The target was the tRNA threonylcarbamoyladenosine biosynthesis protein TsaE from a Deltaproteobacteria bacterium.

Target sequence: MLNTVQLELFGLEDTHRLGRLLGQSAQDGDVLALDGPLGAGKTSLTQGLAAGLGVPGRVLSPTFAMVMVHEGGRLPLVHADLYRVGDPSELDELGWDEHVAGGGVVAVEWAGRFPGALPKDHLALRLDGLGDSRDVVLESTGPRGARWATAVLNGWRAGE

Starting minibinder sequence: MTEEQKKLFKELEKAAKRLIRAAPFKEESKKSLEEKIEVVFEKIRAGEATWEDHRKIFFTVNKYVENYPQLWELQDEFVEALERFVHSL

Structure prediction before any mutation:
Amino acid sequence: MLNTVQLELFGLEDTHRLGRLLGQSAQDGDVLALDGPLGAGKTSLTQGLAAGLGVPGRVLSPTFAMVMVHEGGRLPLVHADLYRVGDPSELDELGWDEHVAGGGVVAVEWAGRFPGALPKDHLALRLDGLGDSRDVVLESTGPRGARWATAVLNGWRAGE
Amino acid sequence: MTEEQKKLFKELEKAAKRLIRAAPFKEESKKSLEEKIEVVFEKIRAGEATWEDHRKIFFTVNKYVENYPQLWELQDEFVEALERFVHSL
């Protein structure tokens, strides 16, 4: 089964559009692993995801809060950043297992820091860029991730 | 600090000044915000700032700014500058 798809984003508008499609197609229990260098657009993508879920209000970078929970949309959004997590005991202090298992959608920035912290079945998204564009690699690790990726790609290719 | 860290800190200082200058607050509130940020900036200059100090100015700035949508672009610039600086440490 091919589980890797590549897309190209041109500017912030495309980043927000991809995020919106992710949010519109997300189902309860979906987990998105976001990786890429600083400034690649991980938080901008998640802002689009929150908009696609209909989350009211503003989605700030989770770098300093580490975990933020956004309610009021179609599903709750847990937005996390694992960059500064030093070891697994710090995940326990954040209540990580409860956040991941507690329903809604989970978006994790810098998820590659702790690959064992994620459910085995998730959607991974890596952003990397040259100049004004970004390369996106989507990888599904199971049936849930694959359904999410397929829904997003259908919307993307339809121009939605 | 390395030369890169000094450059990034200078950009952070500029972002803070732009945000404070643009704020529609009374001068008392501008001075209060400026003083709270400066406490942390002095720790940074002394090499004594901790992760909690960086988190503190993030939350403090958000507290002052969250209800003023006209400041949100400048807040984003400030947070980005702060992120770049702390990632350089």

All structures, and all verdicts on whether a swap strengthened, weakened or maintained binding, came from computation rather than measurement.

## Step 1: F59L

With the binder carrying F59L, engagement with the target was predicted to be impaired. F59, on the binder's third helix, had rested against A65 in a target loop, whereas leucine made no lasting contact with the target. Both side chains are hydrophobic, so the difference probably lay in reach and shape: an alanine offers little surface, and the longer, flat ring could meet it where leucine fell short. The starting design remained the running best.

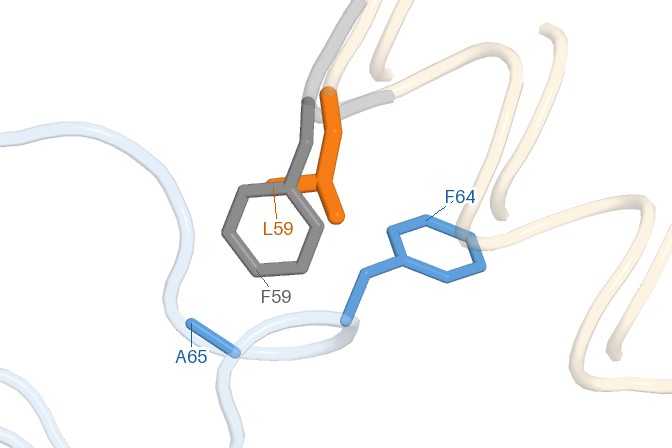
F59L beside target residues F64 and A65, with the old side chain in gray, the new one in orange and the target's residues in blue. The close-ups each come from a single predicted structure, whose polar contacts are dashed; some don't hold up in repeat predictions, and the text doesn't count them.

## Step 2: R55V

R55V made predicted binding weaker. From the third helix, the binder's R55 had both lain against target F64 and donated a hydrogen bond to that residue's backbone. Valine kept the nonpolar contact but had no side-chain donor to offer. A new contact between binder N62 and target L60 did not make up the difference. The lost hydrogen bond was the likely cost, and arginine was retained.

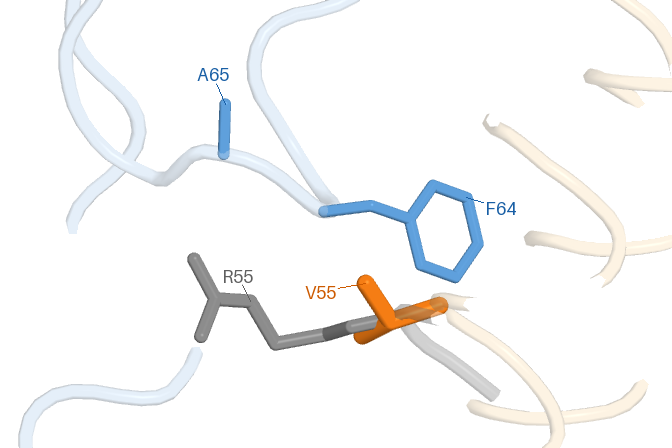
R55V shown with target residues F64 and A65.

## Step 3: R84F

The R84F variant's predicted affinity rose above that of the running best. Position 84, on the binder's fourth helix, touched the target's loop residue L38 both before and after the swap. Arginine can offer a leucine the hydrocarbon stretch of its side chain, but it also brings a charged tip that prefers water. The wholly nonpolar phenylalanine was plausibly a better partner. Binder F58 also picked up a contact with target M68, so the gain may not have been entirely local. R84F was carried forward.

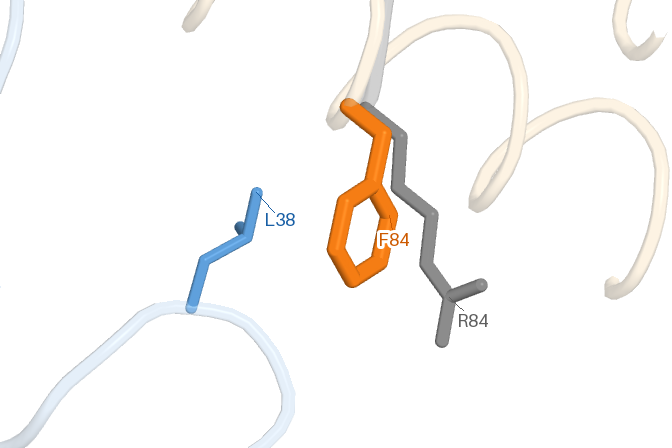
R84F on the binder next to target residue L38.

## Step 4: R55Q

As for R55Q, modelled binding was essentially unaffected. Glutamine reproduced what the binder's arginine had done, lying against target F64 and hydrogen bonding to its backbone. Taken with the valine result, this suggested that position 55 needed a donor on a sufficiently long side chain, and that the positive charge was dispensable. With nothing gained, the running best kept R55.

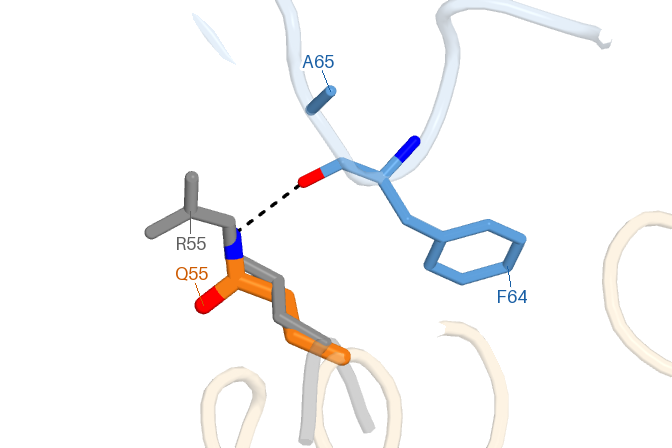
R55Q shown with target residues F64 and A65.

## Step 5: E66K

When the binder took on E66K, its engagement with the target was expected to be preserved. Neither glutamate nor lysine at this third-helix position held a steady contact with the target. Both residues sit comfortably in a helix and in water, which probably explains why a full charge reversal mattered so little. The swap was not kept.

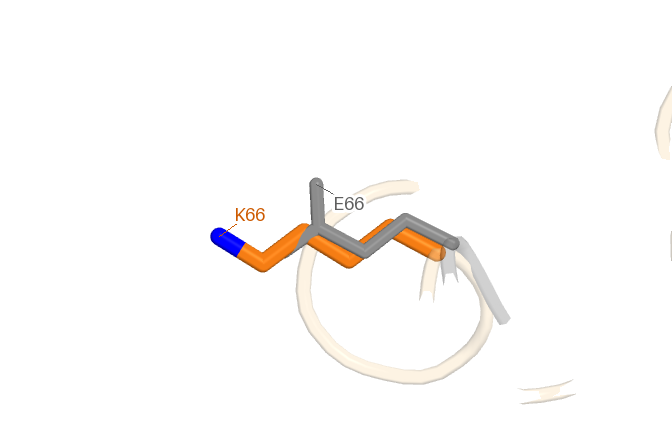
E66K on the binder, with no target residue near enough to be drawn.

## Step 6: D76M

D76M made computed binding stronger. D76, on the binder's fourth helix, had formed a salt bridge with target R58. Methionine gave this up and settled against target L60 instead. Its neighbors adjusted as well: binder N62 gained a hydrogen bond to target R58, binder Q75 came against target L60, and binder V79 met target F64.

An exposed salt bridge often contributes little, because both charges are already well served by water. Here the trade for hydrophobic contact seemed to pay, particularly as the target's arginine found another polar partner. D76M joined R84F in the running best.

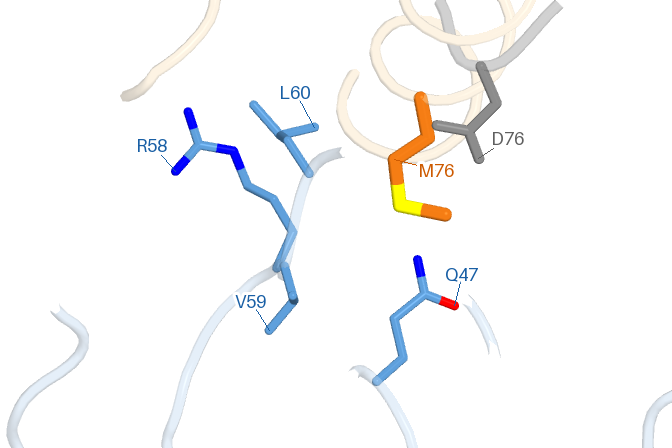
D76M shown with target residues Q47, R58, V59 and L60.

## Step 7: H87D

The H87D variant's predicted affinity sank below that of the running best. Near the end of the fourth helix, the binder's H87 had nestled against target L38, Y83 and W110. Aspartate kept only L38. A histidine ring can lie against aromatic side chains, whereas a small carboxylate offers little surface and is costly to remove from water. Losing the aromatic partners probably accounted for the decline, and H87 stayed.

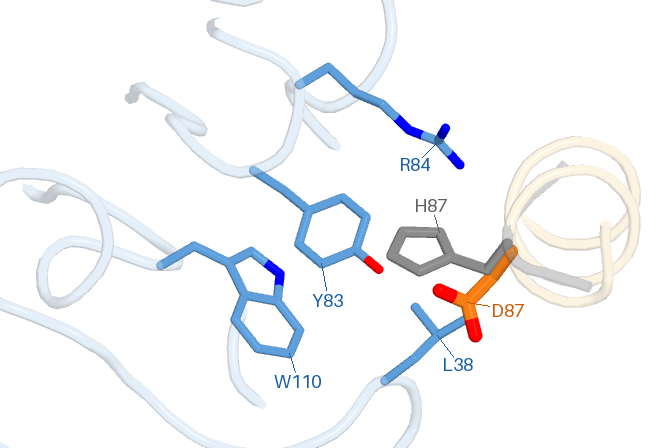
H87D shown with target residues L38, Y83, R84 and W110.

## Step 8: L82V

In the case of L82V, predicted binding suffered severely. L82, on the binder's fourth helix, had been among the side chains surrounding target F64. With valine there, the complex could not be modelled reliably, so no new contacts could be read. Valine is shorter than leucine and branches next to the backbone, which suits helices less well. It may have left a gap beside the target's ring or unsettled the helix itself. Leucine was retained.

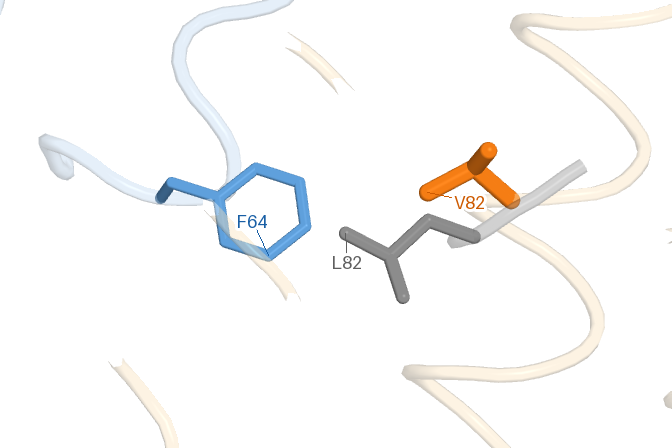
L82V next to target residue F64.

## Step 9: E83D

With E83D in the binder, engagement was predicted to be greatly impaired. E83, on the fourth helix, had hydrogen bonded to target S61 and T63 and rested against target L38, T63 and F64, though its charge lay close to the like charge of target D81. Aspartate, one methylene shorter, kept the hydrogen bonds and the contacts with T63 and F64. It no longer sat close to D81, but it also no longer reached L38. Side-chain length therefore appeared to matter, and aspartate's poorer fit to a helix may have added to the loss. The swap was discarded.

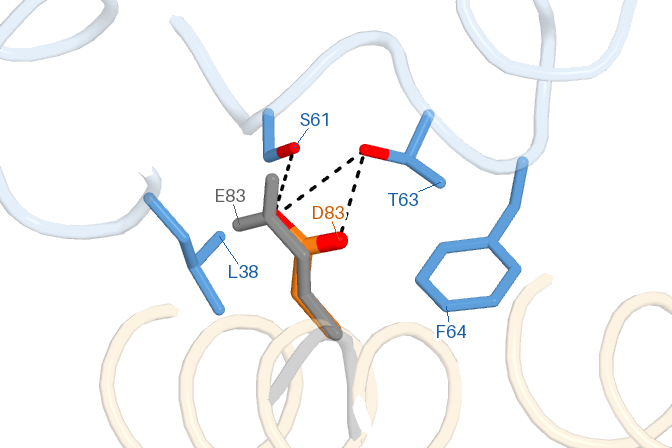
E83D shown with target residues L38, S61, T63 and F64.

## Step 10: E83K

E83K made modelled binding stronger. Lysine preserved the glutamate's contacts with target L38, T63 and F64 and removed the negative charge near target D81. It came out ahead despite giving up the hydrogen bonds to target S61 and T63, and despite binder V79 losing its contact with target F64. Alongside the aspartate result, this suggested that a long hydrocarbon stretch counted for more than those hydrogen bonds, with relief of charge repulsion a likely further benefit. E83K was added to the running best.

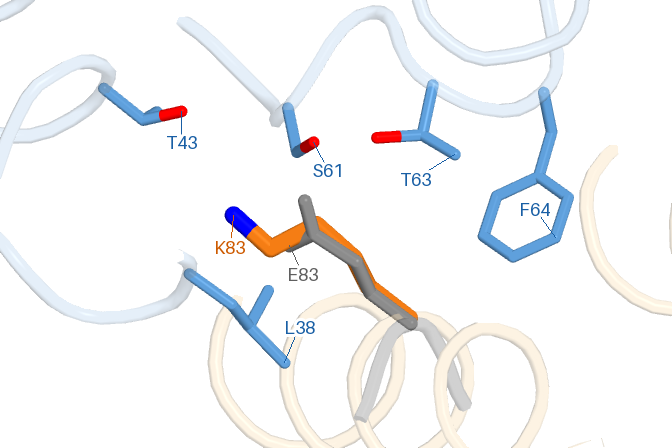
E83K shown with target residues L38, T43, S61, T63 and F64.

## Step 11: V79S

The V79S variant's predicted affinity fell far below that of the running best. V79, on the binder's fourth helix, had only grazed target L60, S61 and F64. Serine still brushed L60 and F64, and binder Q75 gained a contact with target R58. These small shifts did not explain so large a loss. One possibility was that valine helped shield the surrounding hydrophobic contacts from water, which a small hydroxyl-bearing side chain could not do. V79 stayed.

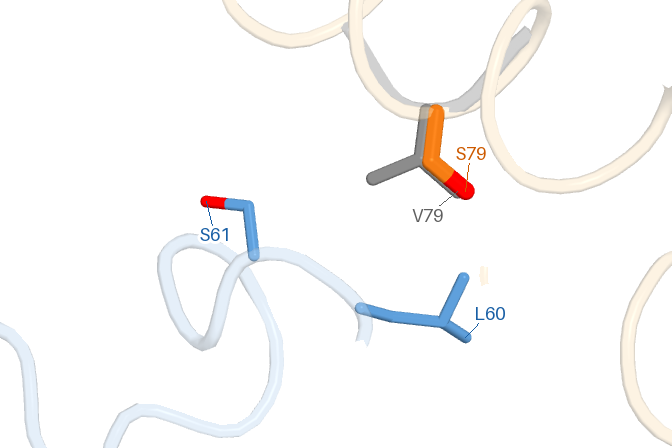
V79S shown with target residues L60 and S61.

## Step 12: K83S

As for K83S, computed binding suffered heavily. Serine restored the hydrogen bonds to target S61 and T63 and still touched T63 and F64, but it lost the lysine's contact with target L38. Elsewhere, binder V79 met target L60, binder H87 gained a contact with target T63 and a backbone hydrogen bond to target Y83, and binder W72 parted from target G57.

The pattern echoed aspartate: both short residues made the hydrogen bonds, missed L38 and fared much worse. Reach again seemed the more important property, and lysine was kept.

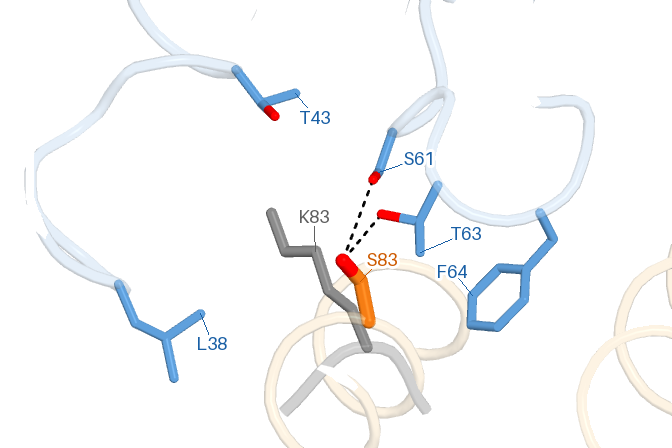
K83S shown with target residues L38, T43, S61, T63 and F64.

## Step 13: F58R

Once the binder took on F58R, its engagement was expected to be badly impaired. From the third helix, the binder's F58 had lain against target L60 and F64. The arginine variant yielded no trustworthy model of the complex, so the cause could only be inferred. Replacing an aromatic ring with a charged group among nonpolar side chains probably removed close packing while imposing a cost for burying the charge. The running best kept its phenylalanine.

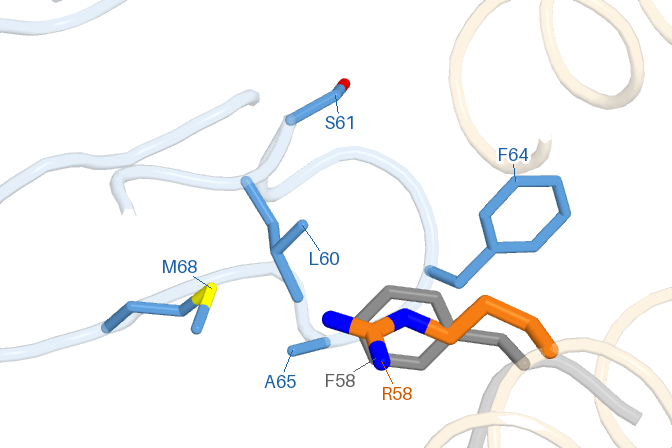
F58R on the binder, shown with target residues L60, S61, F64, A65 and M68.

## Step 14: W72G

W72G made predicted binding weaker. The indole of W72, on the binder's fourth helix, had covered target G57 and R58, while glycine made only a glancing contact with R58. The effects spread: binder N62 and Q75 both lost their hydrogen bonds to target R58, and binder F58 lost target L60. A new salt bridge from binder E73 to target R58 did not compensate. The tryptophan probably helped hold the target's arginine where its polar partners could reach it, and glycine may also have loosened the helix. W72 was retained.

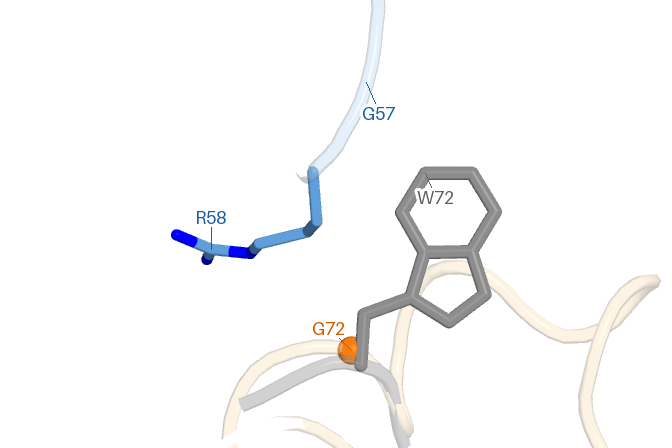
W72G shown with target residues G57 and R58.

## Step 15: Q75K

The Q75K variant's modelled affinity dropped well below that of the running best, by a large margin. Q75, on the binder's fourth helix, had hydrogen bonded to target R58 while resting against target L60. Lysine kept the L60 contact, but its positive tip could not accept a hydrogen bond from arginine and would tend to repel it.

Binder N62 also lost its bond to target R58, binder F58 left target L60, and binder H54 left target F64. In exchange, binder E73 paired with target R58, binder W72 met target L60, and binder K83 hydrogen bonded to target S61. As with W72G, the E73 salt bridge seemed a poor substitute for the previous arrangement. Glutamine stayed.

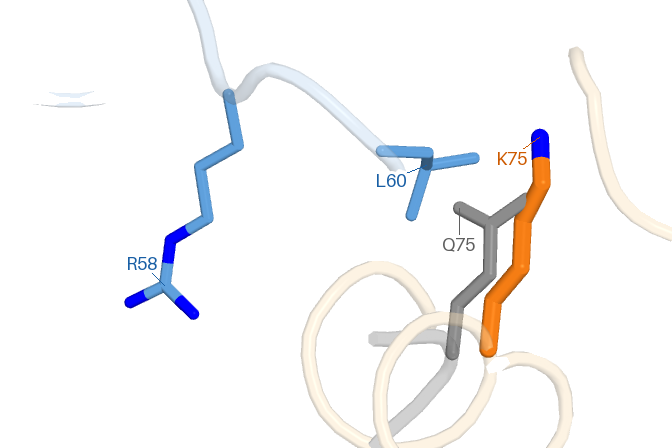
Q75K shown with target residues R58 and L60.

## Step 16: E66P

On the matter of E66P, predicted binding suffered greatly. In the running best, the binder's E66 only skimmed target R58, and proline did the same, so the contacts offered no explanation. Since lysine had been tolerated here earlier, the likelier cause was the backbone. Proline lacks the amide hydrogen used in helical hydrogen bonding and may have distorted the third helix, which carried much of the binding surface. The swap was rejected.

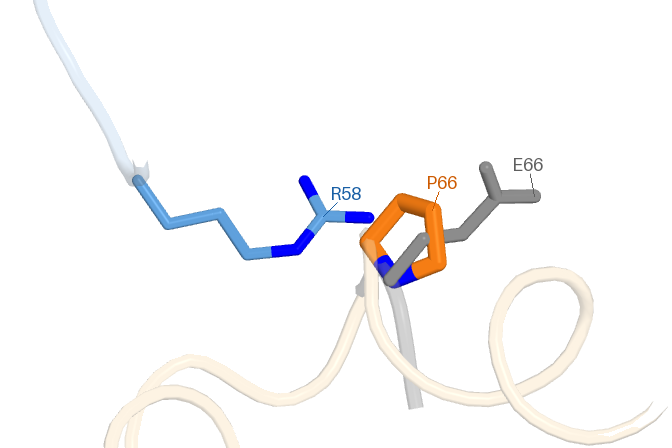
E66P shown with target residue R58.

## Step 17: H87E

With the binder carrying H87E, engagement was predicted to be sharply impaired. Glutamate retained the histidine's contacts with target L38 and Y83, but lost target W110 and brought a negative charge close to target D81. Binder K83 gained a salt bridge to target E109, without rescuing the design. Both acids tried at position 87 lost the tryptophan contact. Glutamate's steeper decline, despite keeping Y83, may have arisen because its extra length carried the charge toward D81. Histidine was kept.

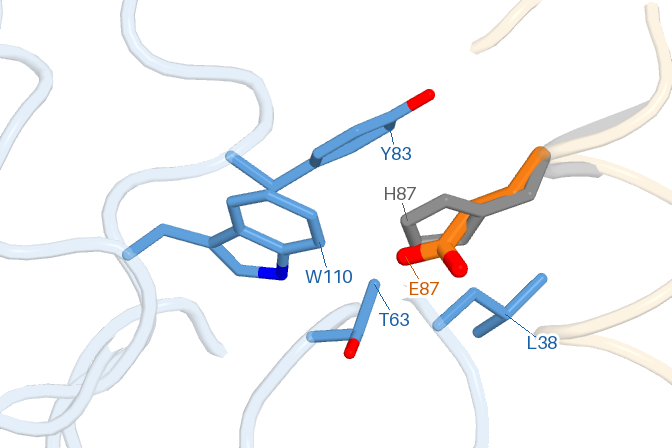
H87E shown with target residues L38, T63, Y83 and W110.

## The final design

The best design overall carried D76M/E83K/R84F. It was predicted to bind far better than the starting design, and its interface was modelled with confidence.

Final minibinder sequence: MTEEQKKLFKELEKAAKRLIRAAPFKEESKKSLEEKIEVVFEKIRAGEATWEDHRKIFFTVNKYVENYPQLWELQMEFVEALKFFVHSL

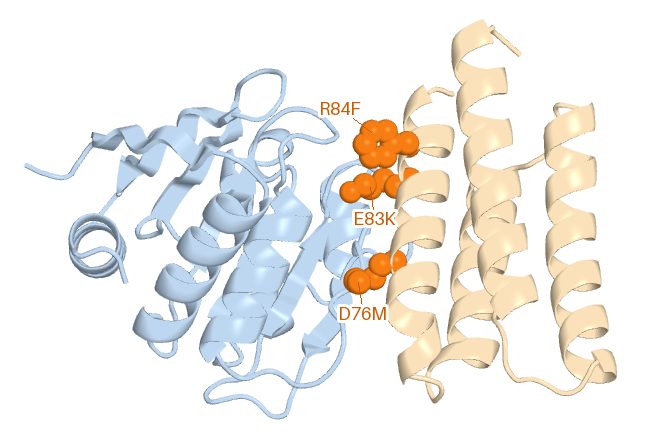
The whole final complex, with the target in pale blue, the binder in pale orange and the side chains that differ from the start as orange spheres.

## What the predictions favored

The predictions favored a binder whose third and fourth helices enclosed target F64 in nonpolar surface. Binder F58 and L82 were especially sensitive, and V79 mattered despite its light contact. Binder W51, H54 and V86 also met F64 but were never varied. Nearby, position 55 did best with a long hydrogen-bond donor for the target's backbone, either arginine or glutamine, and position 59 with an aromatic ring that reached target A65.

Around target R58 and L60, the preferred combination was a broad ring at binder position 72, neutral hydrogen-bond acceptors such as Q75 and the unvaried N62, and hydrophobic methionine at 76. Around target L38, the predictions favored a long, non-acidic side chain at binder position 83, phenylalanine at 84, and histidine at 87 against target Y83 and W110.

They disfavored shortening side chains that reached hydrophobic partners, placing charged or small polar residues in the cluster around target F64, bringing acids near target D81, replacing the acceptor beside target R58 with a positive charge, and putting proline in the third helix. Throughout, well-fitted nonpolar contact tended to count for more than an added salt bridge.